Designing a minibinder for a Dyadobacter DUF4440 protein

The target is a DUF4440 domain-containing protein from Dyadobacter.

Target sequence: MKQLMTIFLLAIATTAFAQNNPPQPIDGTDCSNLFFKALLEEDANAISGLISNDFTVTNFNGSTIDARALQQAVTQGYIIVDSGMLTGTRTRTYGDVAIVQGIWNVSARIQNNGFNGDVAYTSVCMRSGGNWRVVTVQLTPAQ

Starting binder sequence: SPEAFIAFFLGLAVAQNPDDPEEILEEKISYIVENSSDESVERFIEAVDSERVREILKRFLEEKR

Predicted structure:
């Protein structure tokens, strides 16, 4: 009787644990870093857990990609990040808002088009309901 | 749409590599102009540092219209 209940509880816990656990960001810096890591790893589930529902990526010319478009591009392989290193990362934190800035040294393929370069990034991350999410990313050529 | 996504990153590539051969810049800029709103292209023209890239953008936007 007790041994059967223990087996059932262990199986339920194992299944729930395996399904639930992308790492939660510990702060705004970690949130931004994990977002870029999820792009590198092509991890659409991690990206979905790291961005807000109203997430945007904005280019230097004002063009904007929303959460759905980014998630779709990763899931369908429109963007493949071959390498991406974050350097010079600086964070300013204002309560539940973190502004994370640095250089993304990236090599990527966008379908059949290669991109290599240094990209200045600004990530705005917000803690809401105890969870850090990226709300927006601004991308600008770094020279 | 995949076209908008491509145009987004081609904008970064063109801005970062303004000294590429003119044919390469023109291919990327043609794609950007055909797959971006006119307003987005106008903002690109305003934001880009390279006068060479700016003139190609202006030419392709004018041809589209």
């Amino acid at each position: 009787m007790k041994q059967l209940m223990t087996i059932f509880l262990l199986a339920i816990a194992t299944t729930a644990f395996a399904q639930n656990n992308p790492p939660q960001p510990i702060d705004g810096t970690d949130c931004s870093n994990l977002f870029f890591k999820a792009l590198l790893e092509e991890d659409a589930n991690a990206i979905s857990g790291l961005i807000s529902n109203d997430f945007t990526v904005t280019n230097f010319n004002g063009s904007t990609i929303d959460a759905r478009a980014l998630q779709q591009a990763v899931t369908q392989g429109y963007i493949i990040v071959d390498s991406g290193m974050l350097t010079g990362t600086r964070t300013r934190t204002y309560g539940d808002v973190a502004i994370v800035q640095g250089i993304w040294n990236v090599s990527a393929r966008i379908q059949n088009n290669g991109f290599n370069g240094d990209v200045a990034y600004t990530s705005v991350c917000m803690r809401s309901g105890g969870n850090w999410r990226v709300v927006t990313v601004q991308l600008t050529p770094a020279q | 749409s995949p076209e908008a996504f491509i145009a987004f990153f081609l904008g970064l590539a063109v801005a970062q590599n303004p000294d590429d051969p003119e044919e390469i810049l023109e291919e990327k800029i043609s794609y950007i102009v055909e797959n971006s709103s006119d307003e987005s292209v106008e903002r690109f023209i305003e934001a880009v540092d390279s006068e060479r890239v700016r003139e190609i953008l202006k030419r392709f936007l004018e041809e589209k219209r």

Every structure here, and every gain, loss or tie, is a computational estimate rather than a measurement.

1. Does L12A give a better or a worse predicted binder than the starting design? A worse one. L12, on the binder's first helix, lies against the target's N59, F60, F115, L139, T140 and P141, a largely nonpolar patch. With alanine there, the binder cannot be placed reliably. A methyl group probably fills too little of the space that leucine occupies, and the starting design remains the running best.

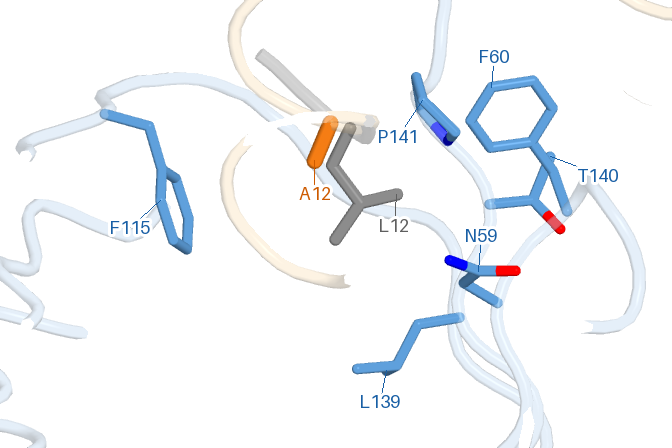
L12A beside the target's F60, F115, L139 and P141, with the old side chain gray, the new one orange and target residues blue. Here and below, any dashes link polar atoms that lie close in one sampled model; the text counts only contacts that most of the models share.

2. Where does Q16S fall: stronger, weaker or unchanged predicted binding? Stronger. Near the end of the first helix, Q16 meets the target's G117, D118 and P141 and hydrogen-bonds to the D118 backbone. Serine gives up that bond and only grazes the target's F115, N116, P141 and Q143. The contacts do not explain the gain, though a short side chain may be easier to accommodate here. Q16S is carried forward.

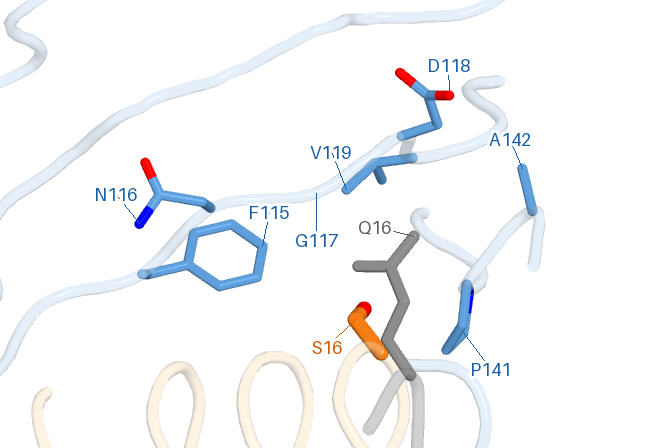
Q16S with the target's F115, N116, G117, D118 and P141.

3. Should the V48W mutant be expected to bind worse than the running best? Yes, worse. V48, in a binder loop after the third helix, just reaches the target's F60. Tryptophan rests against F60 and extends to the target's P141 and Q143. The added contact brings no benefit, perhaps because so large a ring is awkward to fit at this edge. V48 stays.

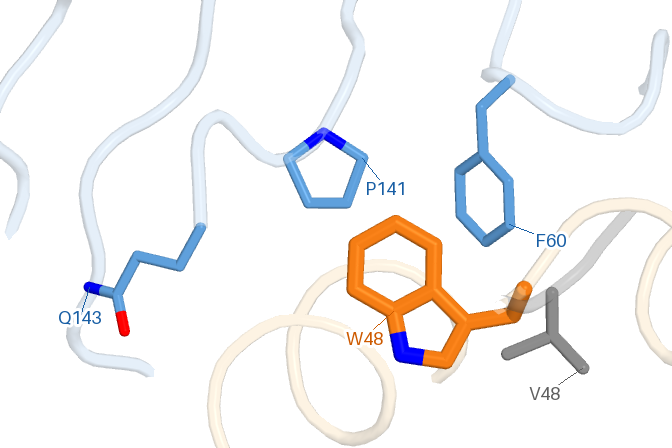
V48W with the target's F60, P141 and Q143.

4. Is the binder predicted to be better or worse with A15F? Worse. A15, on the first helix, touches the target's F60, and phenylalanine reaches both F60 and P141. Elsewhere, the binder's F8 gains the target's L139, L12 gains the target's N59, and S40 hydrogen-bonds to the target's N61 through the backbone. These additions do not account for a loss, but they show that more contact need not mean a better design. The change is dropped.

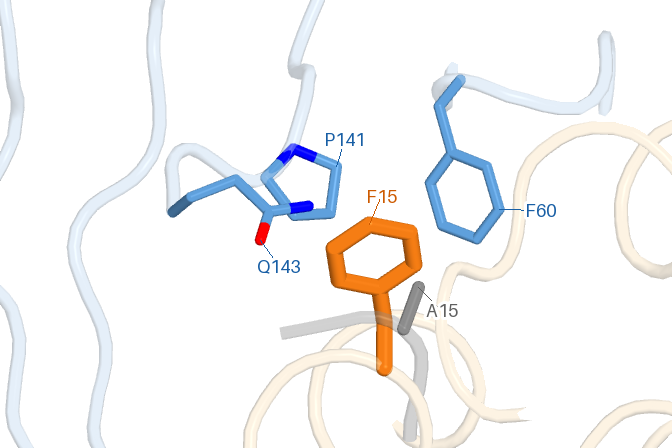
A15F with the target's F60, P141 and Q143.

5. Do F8Q and A47R together strengthen predicted binding, weaken it or leave it alone? They weaken it greatly. F8, on the first helix, covers the target's V57, T58, N59, S63, T64 and I65 and makes a backbone hydrogen bond to N59. A47, on the third helix, sits against the target's F60 and N61. The mutant has no dependable binding position. Losing the ring or forcing a long, charged arginine into alanine's place could each be responsible, and neither change is kept.

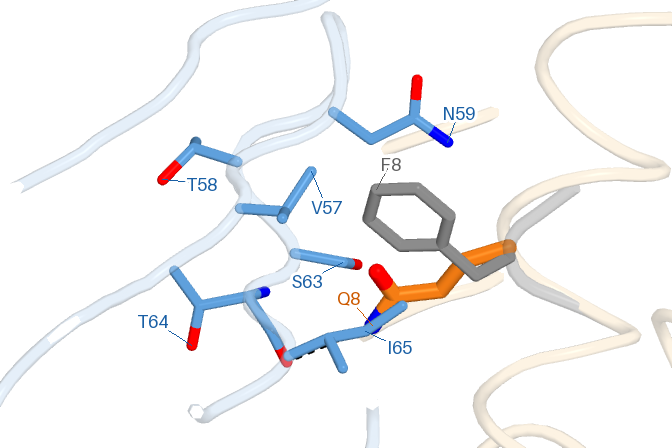
F8Q with the target's V57, T58, N59, S63, T64 and I65.

6. Would A13E be expected to fall behind the running best? Yes, it is the weaker design. Alanine and glutamate at this first-helix position both touch the target's F115. The binder's F5 trades the target's Y78 for L70, and L12 gains the target's N59, while the binder's K28 loses its hydrogen bond to the target's G114 backbone. A carboxylate is probably a poor neighbour for the nonpolar ring of F115. A13 is retained.

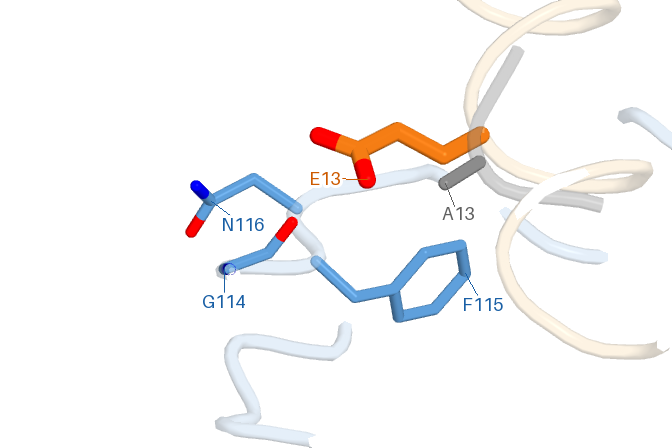
A13E with the target's G114, F115 and N116.

7. Does pairing F5L with G11S make a better or a worse predicted binder? A better one. Both positions lie on the first helix. F5 touches the target's I65, A73, Y78 and I79, whereas the smaller leucine settles against I65 and A69. G11 brushes the target's F60, and serine lightly meets N59 and N61 as well. The binder's F9, L10 and S16 gain the target's I65, I110 and F115, respectively. The helix may seat more snugly, but neither change can be credited alone. Both enter the running best.

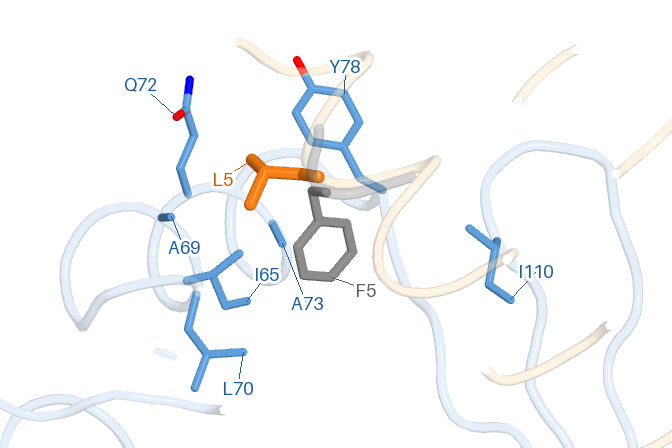
F5L with the target's I65, A69, A73 and Y78.

8. Is predicted binding stronger, weaker or the same with F8M and N17D? Far weaker. F8 spans the target's surface from V57 to I65, and N17, in the loop after the binder's first helix, hydrogen-bonds to the target's N116 backbone. No trustworthy complex emerges for the mutant. Methionine is nonpolar but lacks a flat ring, and aspartate cannot donate a side-chain hydrogen bond as asparagine can. Either could matter, and both are discarded.

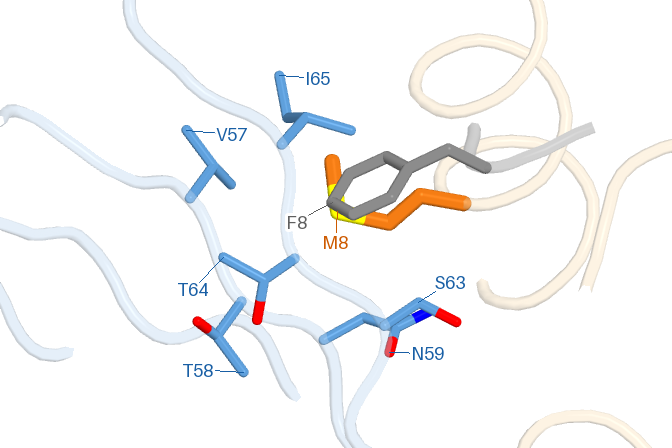
F8M with the target's V57, T58, N59, S63, T64 and I65.

9. Should a mutant carrying I6F and F44W bind worse than the running best? Yes, it is predicted to be much worse. I6, on the first helix, lies against the target's I110 and Q111, and F44, on the third, meets the target's F60. With both enlarged, the binder's placement becomes uncertain. Crowding is plausible at either site, so the binder keeps I6 and F44.

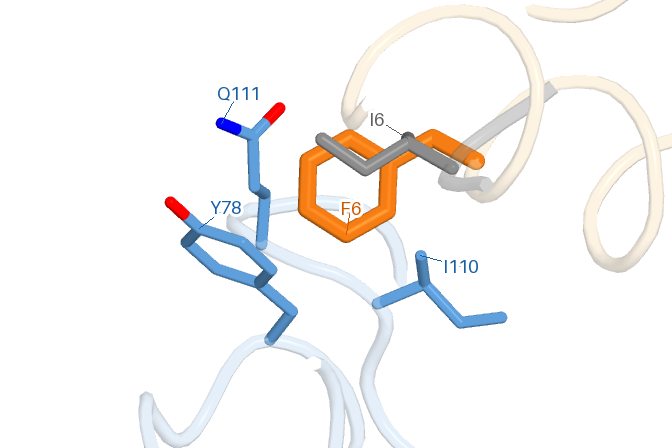
I6F with the target's Y78, I110 and Q111.

10. What does S11N make of the binder, a better one or a worse one? A worse one, by prediction. Serine and asparagine both skim the target's N59, F60 and N61, and the binder's A47 gains contact with N61. Such similar contacts leave the loss unexplained, although asparagine is bulkier and generally a poor helix former. S11 stays.

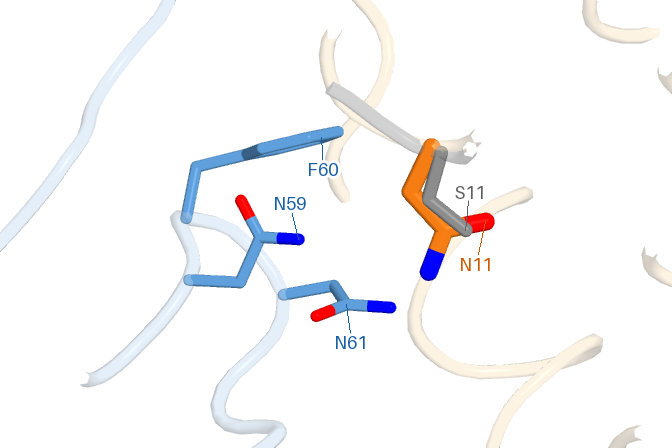
S11N with the target's N59, F60 and N61.

11. How does S16Q with D49K sort: stronger, weaker or no change? Much weaker in predicted binding. Like serine, glutamine touches the target's F115, and it also reaches P141 and restores the hydrogen bond to the D118 backbone. Binder loop position 49 only grazes the target's Q143 with either charge. The binder's R43 loses its hydrogen bond to the target's N61 backbone. The result agrees with the earlier preference for serine at 16, but the charge reversal may contribute too. Neither change is adopted.

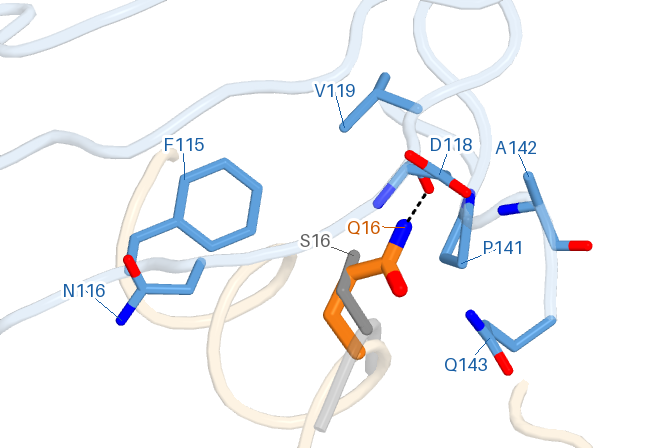
S16Q with the target's F115, D118, P141 and Q143.

12. Are A13Q and S16L together expected to do worse than the running best? Yes, far worse. A13 and S16 both contact the target's F115. In the mutant the binder shifts: Q13 still meets F115, but L16 instead makes a backbone hydrogen bond to the target's N61. The binder's S36 and S40 now bond to the target's N113, and F8 gains the target's L139, while L5, F9 and L10 lose the target's A69, I65 and I110, respectively. The larger side chains may not fit the original arrangement, and both are set aside.

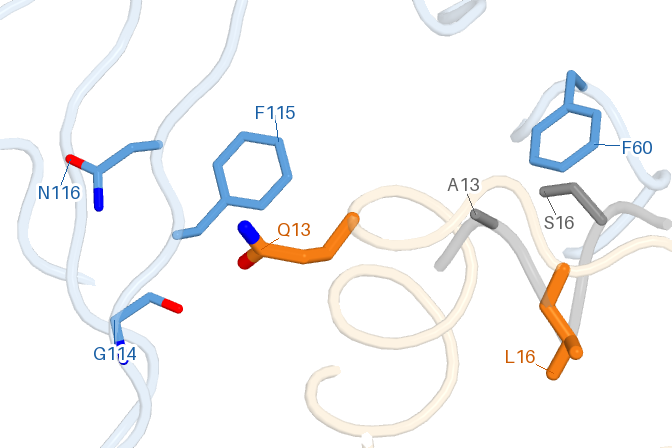
S16L and A13Q with the target's F60, G114, F115 and N116, the old binder laid onto the new pose.

13. Does combining L5F with S16L yield a better or a worse predicted binder? A much worse one. L5 rests against the target's I65 and A69, and S16 against its F115, but the mutant cannot be positioned with any certainty. Phenylalanine at 5 was compatible with a defined complex in earlier designs, and S16L also appears in the previous mutant. Suspicion therefore leans toward L16, although it is never tested alone. The running best stands.

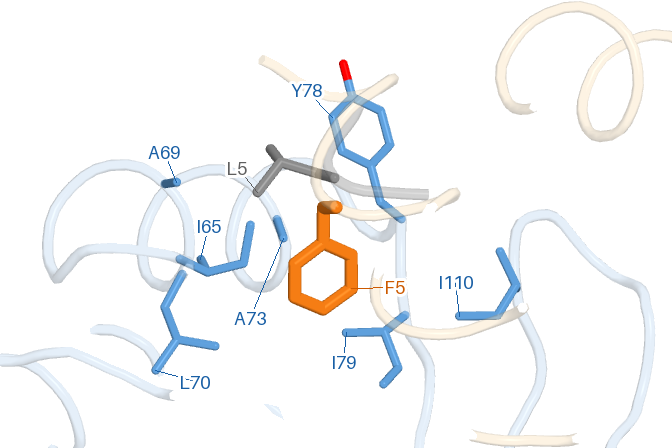
L5F with the target's I65, A69, A73, Y78 and I79.

14. Do A15Y and F44T raise predicted binding, lower it or make no difference? It stays about the same. Tyrosine meets the target's F60 and P141, as A15 does in the running best. Threonine keeps F44's contact with F60 and adds a hydrogen bond to the target's N61. The binder's S11 gains firmer contact with F60 and L12 gains the target's N59, but L12 loses the target's V119 and L139, and F9 loses its I65. Gains and losses may cancel, and the pair is not carried forward.

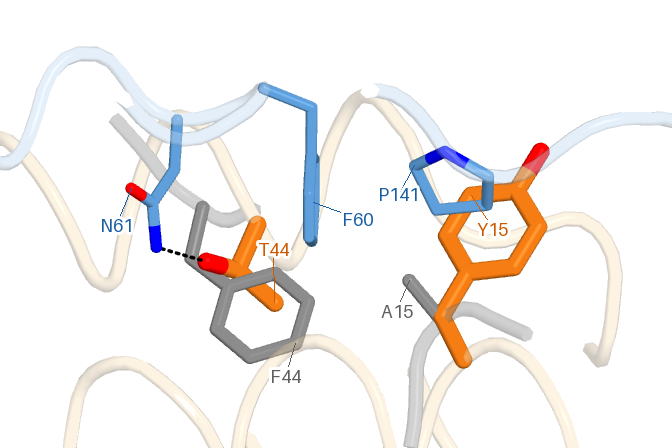
A15Y and F44T with the target's F60, N61 and P141.

15. Should P2K be expected to bind worse than the running best? No, it should bind better. At the start of the first helix, proline and lysine both lie against the target's Y78. The binder's F9 gains the target's A73, while F8 loses the target's T58. Lysine's long, flexible chain may suit the tyrosine ring while leaving its charge in water, though the contacts alone do not establish this. P2K joins the running best.

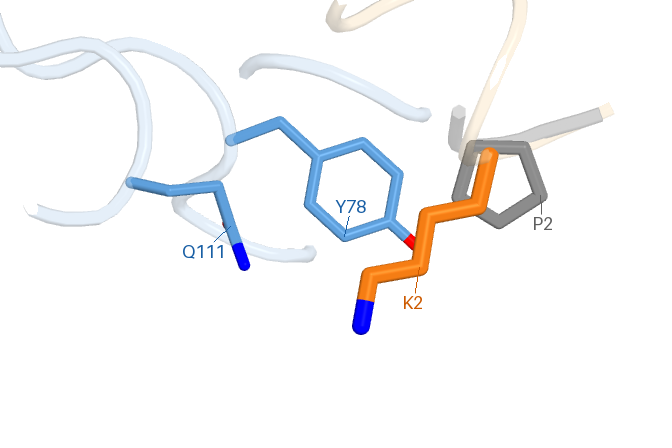
P2K with the target's Y78 and Q111.

16. Is the binder better or worse, by prediction, with F8S and S11L? Far worse. F8 lies across the target's V57, N59, S63, T64 and I65, while S11 sits just within reach of the target's N59, F60 and N61. The mutant finds no convincing position. Serine probably leaves the ring's site empty, and leucine may crowd position 11. Neither is kept. Glutamine, methionine and serine at 8 all accompany large losses, which points to the ring, although each comes with a second change.

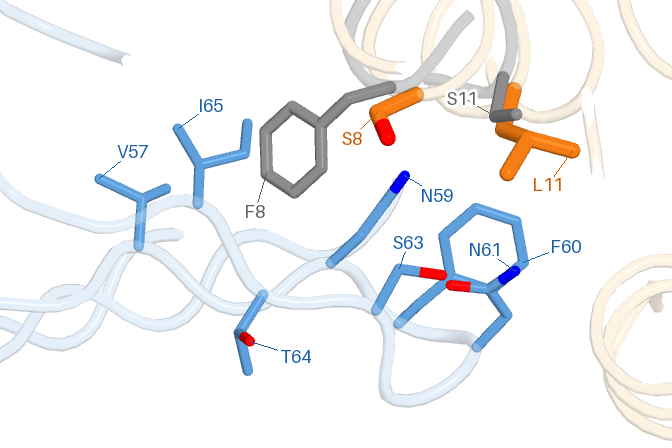
F8S and S11L with the target's V57, N59, F60, N61, S63 and I65.

17. Where do L12Q and S16Y put predicted binding: higher, lower or level? Much lower. L12 nestles among the target's F60, F115, V119, L139 and P141, and S16 touches F115. The mutant's complex cannot be modelled reliably. A polar amide in that greasy patch is a likely cause, given the importance of leucine seen with L12A, and tyrosine may also be too large for position 16. Both changes are dropped.

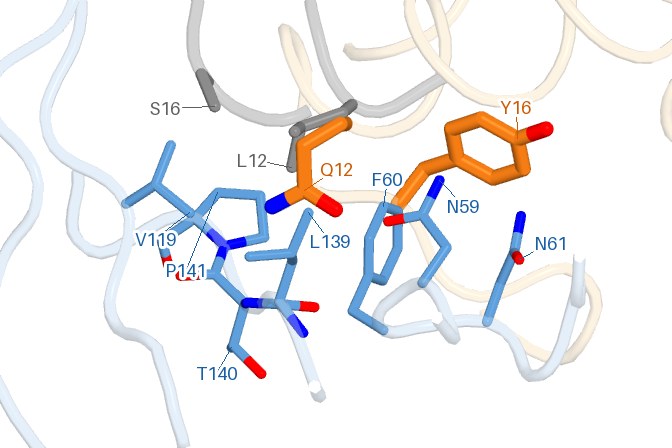
L12Q and S16Y with the target's F60, V119, L139 and P141.

18. Is a mutant with A15G and D20E expected to trail the running best? No, it should bind better. A15 rests against the target's F60, whereas glycine only brushes F60 and P141. Binder loop position 20 has no consistent target contact as aspartate or glutamate, and S16 loses its contact with the target's F115. The contacts do not explain the improvement, and the two changes cannot be separated. Both are carried forward.

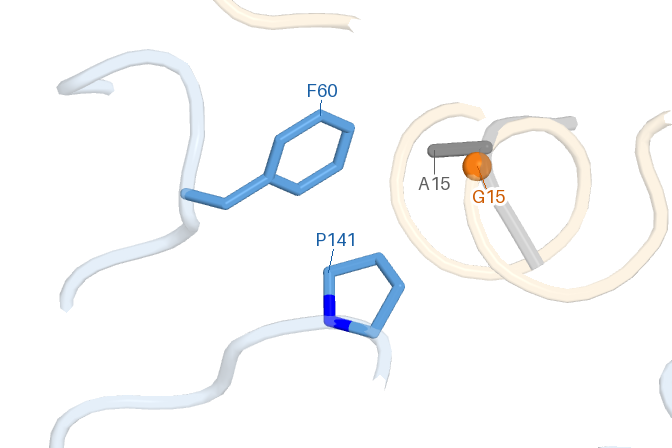
A15G with the target's F60 and P141.

That last mutant is the overall best. It carries P2K, F5L, G11S, A15G, Q16S and D20E, has a confidently modelled interface, and is predicted to bind far better than the starting design.

Final binder sequence: SKEALIAFFLSLAVGSNPDEPEEILEEKISYIVENSSDESVERFIEAVDSERVREILKRFLEEKR

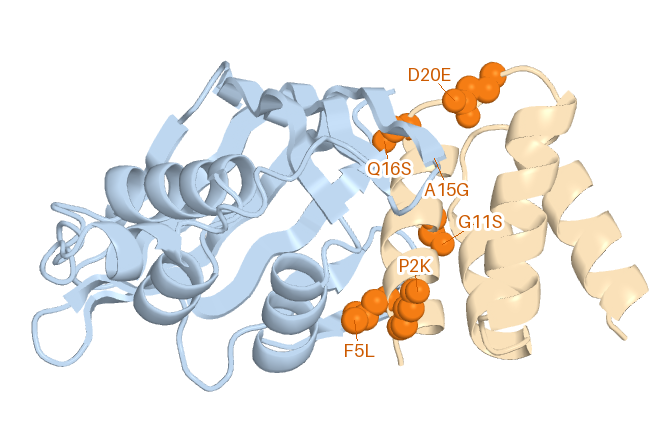
The whole final complex, with the target pale blue, the binder pale orange and the side chains that differ from the start as orange spheres.

What does this target want from a binder? The predictions favor a largely nonpolar face on the binder's first helix. Position 12 suits leucine, which fills the patch formed by the target's F115, V119, L139 and P141. Position 8 appears to need phenylalanine, spread over the target's V57, N59, S63, T64 and I65. The binder's L5, I6, F9 and L10 extend this face across the target's I65, A69, A73, Y78, I110 and Q111, and lysine is preferred to proline at position 2, beside Y78.

Around that face, the predictions favor small residues: serine at 11 and 16, and alanine at 13 against the target's F115. The best design has glycine at 15, though tyrosine is tolerated there alongside F44T. The binder's F44 and A47 cover the target's F60 and N61, while K28, S40 and R43 hydrogen-bond to the target's G114 backbone, S63 and N61 backbone, respectively.

The predictions argue against shrinking the side chains at binder positions 8 and 12 or making them polar, against a negative charge at 13, and against bulk at 11, 16 or 48. They give no reason to chase an extra contact or hydrogen bond for its own sake.